Reshaping an antibody Fv against a Streptomyces barstar-domain protein

An aspartate stands out on this target, near the start of a helix and just past a glycine-rich loop. The protein is a barstar (barnase inhibitor) domain-containing protein from Streptomyces, and the binder is an antibody Fv. Nothing here was made or tested; structures and binding effects alike are predictions.

Target: MTLDPRPLAPALAAAEEAGWGVVRLDLDGVRSKAALMRRCARALAAPEWFGGNWDALADVLADLSWLPEAPGRLLAVTSWRGYAAERPEDWDTLTEVLEGAADFWREQRERDGAPPLTVLLSA

Starting Fv: VH: EVQLVESGGGLVQPGGSLRLSCAASGFDLGDYSMHWVRQAPGKGLEWVARIRLSRGIIRYADSVKGRFTISADTSKNTAYLQMNSLRAEDTAVYYCARTDYPRKGSIGGLDYWGQGTLVTVSS VL: DIQMTQSPSSLSASVGDRVTITCRASQDISSLDNNFLAWYQQKPGKAPKLLIYWADKLQSGVPSRFSGSGSGTDFTLTISSLQPEDFATYYCQQYEDFPWTFGQGTKVEIK

Numbering is sequential along each chain. That aspartate, target D55, starts out salt-bridged to VH R50, while VH R52 and R55 pair with target D59. VL CDR-L1 lies along the target's G51-G52-N53 loop. Each step is compared with the incumbent, the best design so far.

Step 1 swaps S to G at VH position 54, L to K at VL 32 and F to Y at VL 36. The serine has no steady contact, the leucine rests on target M37, R38, F50 and G52, and the phenylalanine covers the loop. For this variant, predicted binding shrinks. No reliable pose emerges; burying a lysine beside target R38 may be costly, but no swap is isolated.

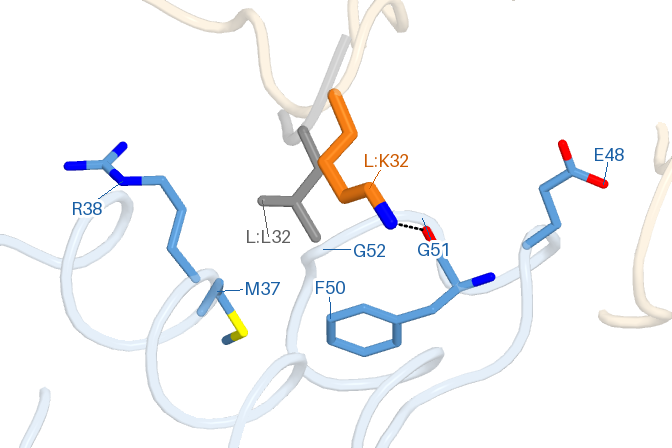
VL L32K near target M37, R38 and F50, with the old side chain gray, the new one orange and target residues blue. Only one of the repeated predictions is pictured each time, with dashes for its possible hydrogen bonds; the discussion ignores those that don't recur across predictions.

Step 2 swaps G to W at VH 105, S to Y at VL 31 and N to R at VL 34. The glycine has no steady partner; VL S31 and N34 hydrogen-bond to the backbone of target G52 and G51, respectively. Predicted affinity falls below the incumbent's. The pose is uncertain, and the added bulk may crowd the loop.

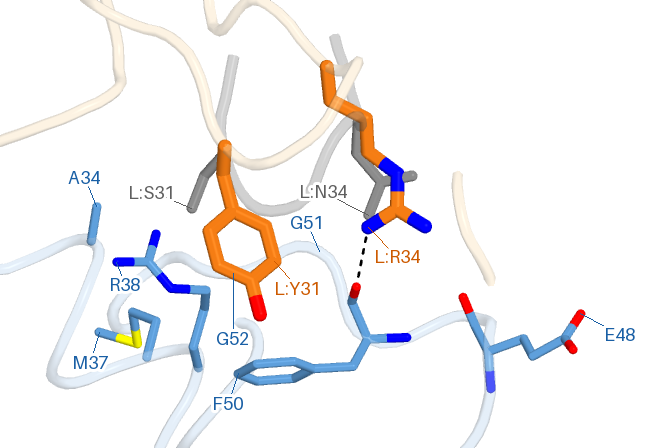
VL S31Y and N34R near target M37, G51 and G52.

Step 3 swaps F to W at VL 36, the ring over target G51 through N53. For predicted binding, this is harmful. The model offers no trustworthy placement, but an indole may be too large here.

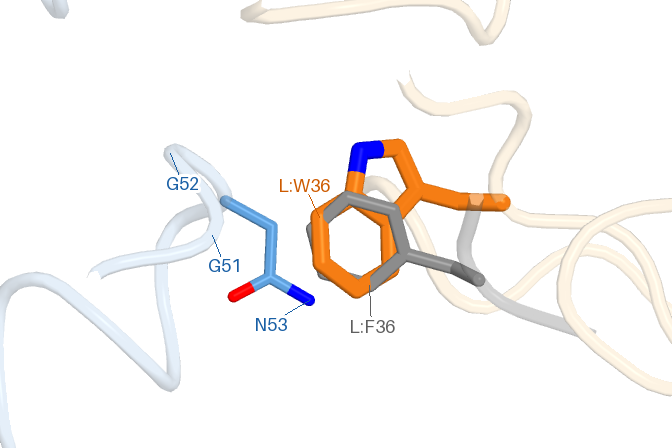
VL F36W beside target G51, G52 and N53.

Step 4 swaps L to F at VL 32, N to G at VL 34 and D to S at VL 97. The leucine and asparagine hold the loop region, while the aspartate grazes target K33. What the trio does is reduce predicted binding. With no settled pose, I can't apportion the loss, though glycine gives up the amide that could bond to target G51.

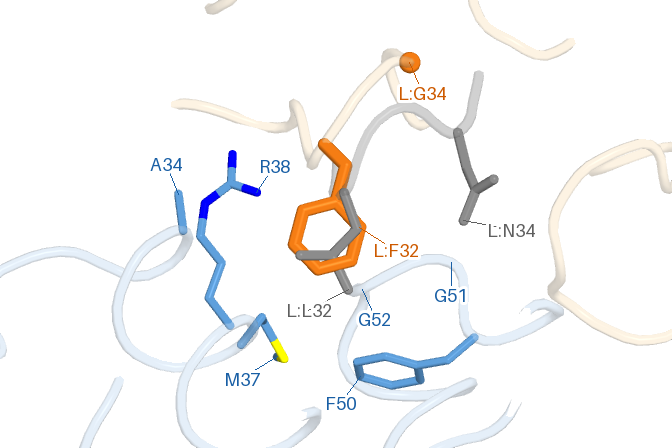
VL L32F and N34G near target R38, F50 and G51.

Step 5 swaps R to A at VH 103, which only brushes target D63. Modelled binding weakens. The pose is unresolved, and so faint a contact explains little; attraction to the acidic surface may matter.

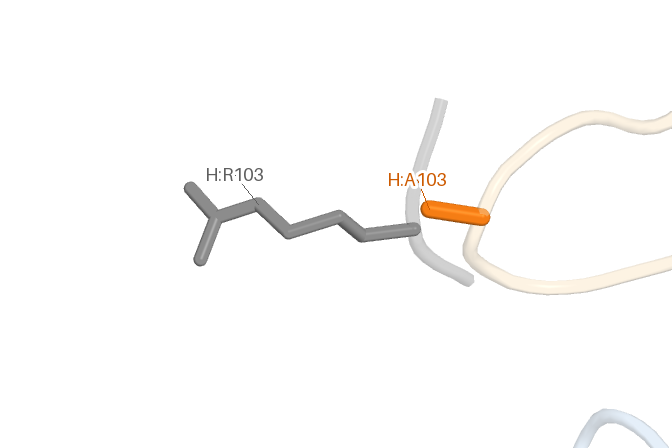
VH R103A, with no target residue close enough to draw.

Step 6 swaps S to D at VL 31, which sits against target G52 and bonds to its backbone. Computed affinity decreases relative to the incumbent. No dependable pose results, but a carboxylate cannot donate a hydrogen bond as serine can, which may be the trouble.

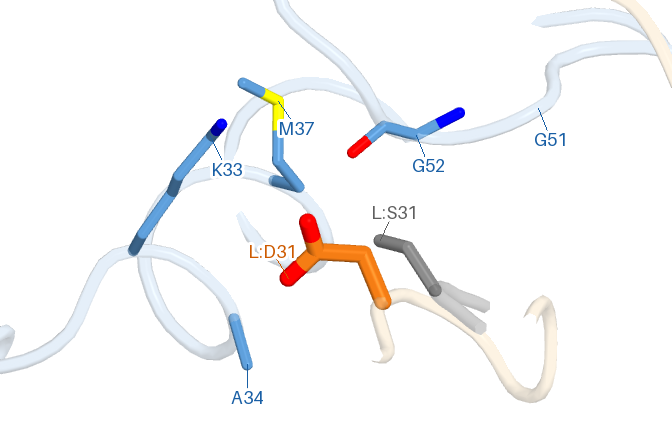
VL S31D near target K33, G51 and G52.

Step 7 swaps K to Y at VH 104, which lies against target W49. For predicted binding, this is roughly inconsequential, and the incumbent stays. Either side chain could plausibly lean on an indole, though the variant's placement is uncertain.

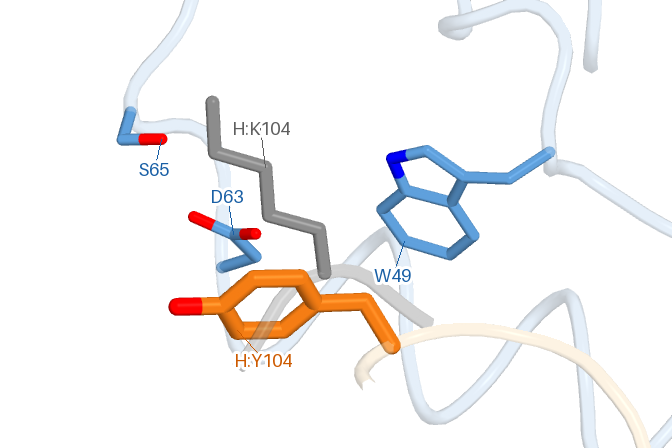
VH K104Y near target W49, D63 and S65.

Step 8 swaps Y to F at VL 95, whose backbone hydrogen-bonds to target N53. The swap boosts predicted binding and is carried forward. The backbone bond survives, VL D97 gains a salt bridge to target K33, and VL L32 lets go of target M37. Perhaps dropping the hydroxyl lets CDR-L3 settle differently.

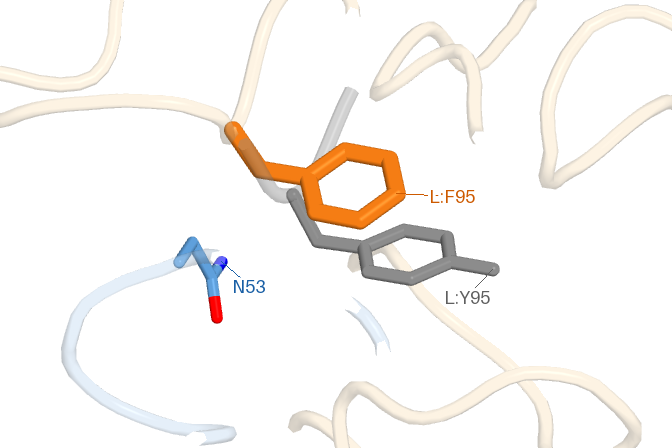
VL Y95F beside target N53.

Step 9 swaps P to S at VH 102, which presses against target D55. Predicted binding shrinks sharply. No convincing pose appears; I suspect the proline both fills space and stiffens CDR-H3.

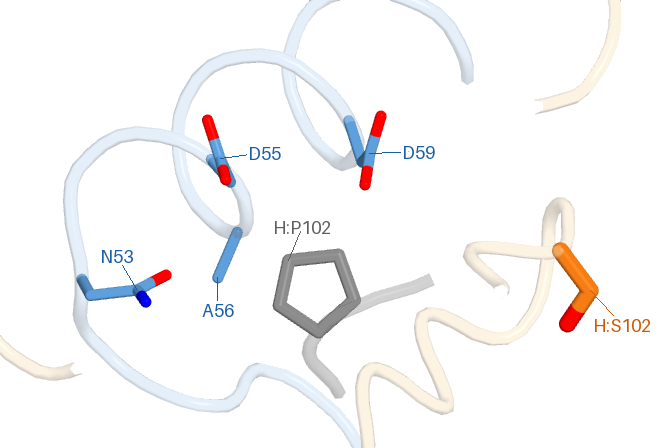
VH P102S laid onto the earlier design's pose, near target N53, D55 and A56.

Step 10 swaps T to S at VH 99, G to P at VH 108 and E to D at VL 96. Neither VH residue has a steady contact; the glutamate meets target K33 through a salt bridge and a backbone hydrogen bond. Predicted affinity increases, and all three swaps join the incumbent. The aspartate keeps only the salt bridge, the VH positions stay clear of the target, and VL S31 no longer packs against target G52. These contacts don't explain the gain, and no single swap can take credit.

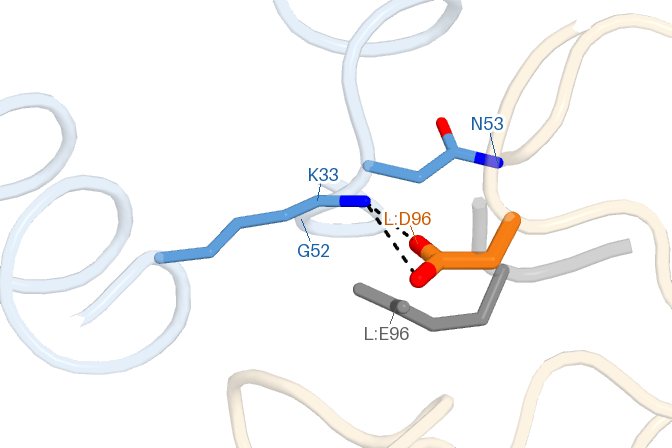
VL E96D near target K33, G52 and N53.

Step 11 swaps P to S at VH 102 in this new background, where the proline contacts target N53, D55 and A56 and shares a main-chain hydrogen bond with G51. For modelled binding, this is harmful. Serine keeps the G51 bond and A56 contact and hydrogen-bonds to N53, but loses D55. The new bond apparently cannot replace the ring's fit and rigidity.

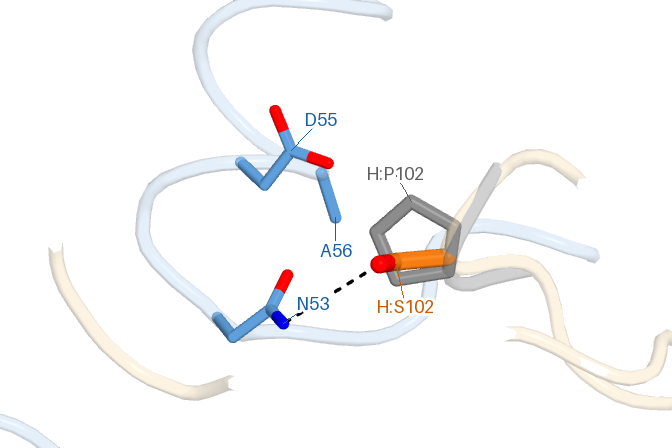
VH P102S beside target N53, D55 and A56.

Step 12 swaps F to Q at VL 36, F to S at VL 95 and D to Q at VL 96. These respectively cover the loop, bond through the backbone to target N53 and pair with target K33. Together the swaps greatly reduce predicted binding. The pose is undetermined; losing two rings and a charge at once probably removes too much support.

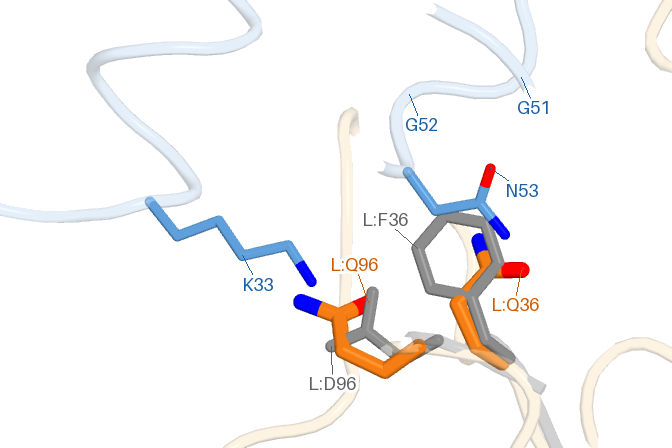
VL D96Q and F36Q laid onto the earlier design's pose, near target K33 and G51 through N53.

Step 13 swaps F to Y at VL 36 alone, again the ring lying across the loop. Computed binding weakens greatly. Tyrosine hydrogen-bonds to the backbone of target G51, G52 and N53 but packs only against N53. As with tryptophan, I infer that extra size and polarity spoil a flat fit over the glycines.

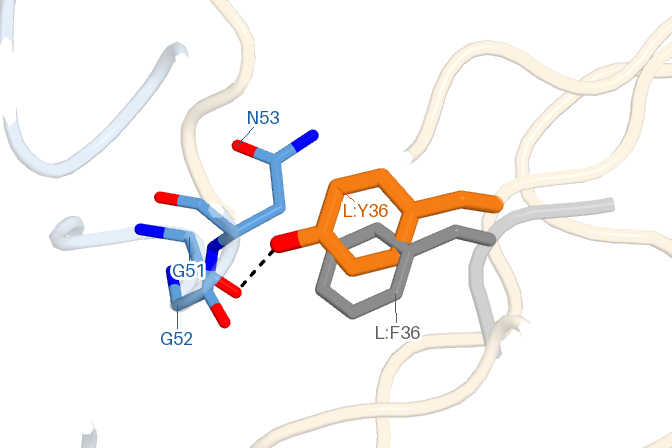
VL F36Y beside target G51, G52 and N53.

Step 14 swaps D to K at VL 97, which now touches target W54 and sits near the like-charged target D90. Predicted affinity drops below the incumbent's. Lysine contacts target W54 and T93, and VL D96 gains a main-chain bond to W54. Those contacts don't account for the loss, though a positive charge near target K33 might.

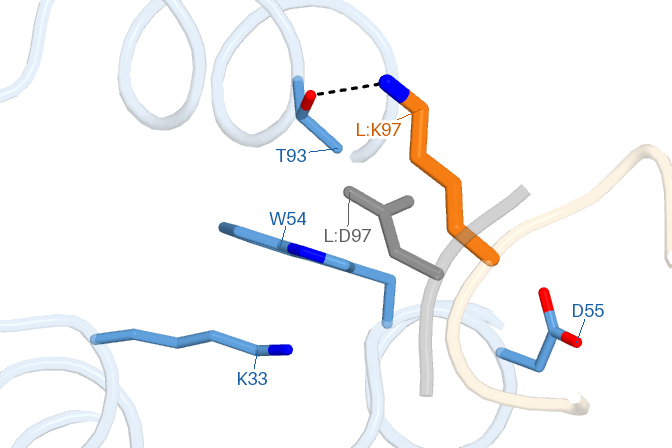
VL D97K near target K33, W54 and T93.

Step 15 swaps F to L at VL 98, which rests on target D55. For predicted binding, this is detrimental. Leucine scarcely reaches D55, suggesting the position needs the ring's breadth.

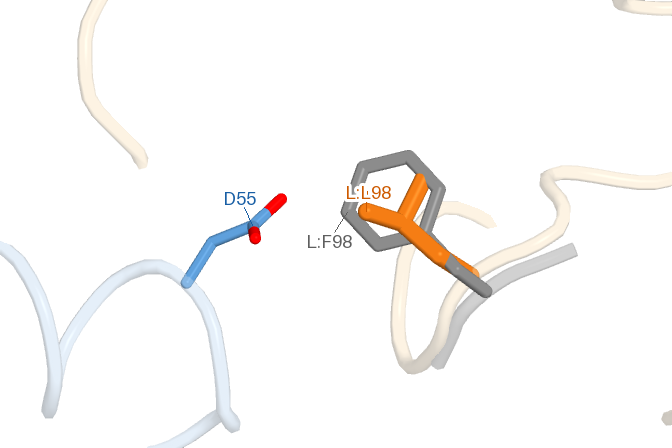
VL F98L beside target D55.

Step 16 swaps P to V at VL 99, which has no steady target contact. The swap boosts predicted binding greatly and is kept. Valine has no steady contact either, but neighboring VL F98 now also reaches target W54, T93 and V97, and VL D97 is no longer close to target D90. Removing the proline probably frees CDR-L3 to seat that ring.

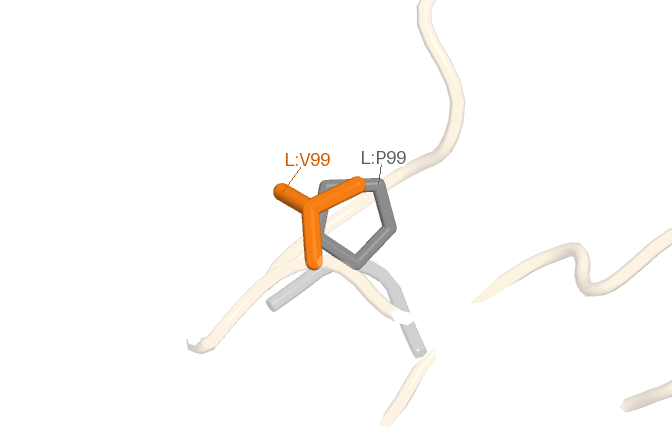
VL P99V, with no target residue close enough to draw.

The best design carries VH T99S and G108P with VL Y95F, E96D and P99V. It has a confidently modelled interface and is predicted to bind far better than the start.

Final Fv: VH: EVQLVESGGGLVQPGGSLRLSCAASGFDLGDYSMHWVRQAPGKGLEWVARIRLSRGIIRYADSVKGRFTISADTSKNTAYLQMNSLRAEDTAVYYCARSDYPRKGSIPGLDYWGQGTLVTVSS VL: DIQMTQSPSSLSASVGDRVTITCRASQDISSLDNNFLAWYQQKPGKAPKLLIYWADKLQSGVPSRFSGSGSGTDFTLTISSLQPEDFATYYCQQFDDFVWTFGQGTKVEIK

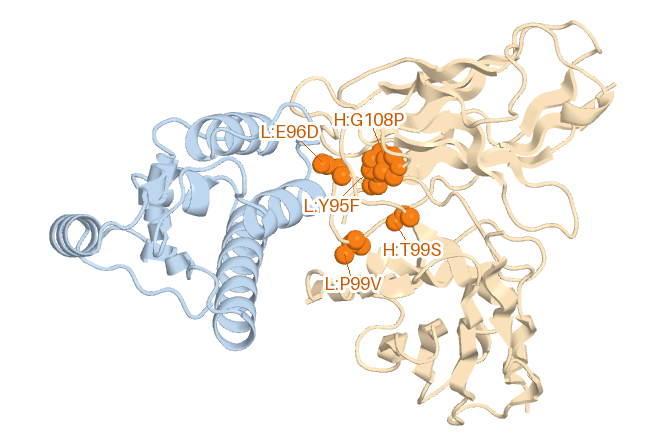
The whole final complex, with the target pale blue, the binder pale orange and side chains that differ from the start as orange spheres.

The predictions favor positive charge facing the target's acids: VH R50, R52 and R55 around target D55 and D59, and VH R59 at target E96, although none of these arginines was varied. They favor proline at VH 102, arginine over alanine at VH 103, and an acid at VL 96 for target K33. VH 104 appears to tolerate lysine or tyrosine.

Over the glycine loop they favor phenylalanine at VL 36, flanked by small polar S31 and N34 and aliphatic L32, though the last two were only changed alongside other swaps. In CDR-L3 they favor phenylalanine at VL 95 and 98, with valine rather than proline at 99 so that the latter ring can reach target W54, T93 and V97. They disfavor a larger or more polar ring at VL 36, aspartate at VL 31, lysine at VL 97, and trading close packing for extra hydrogen bonds.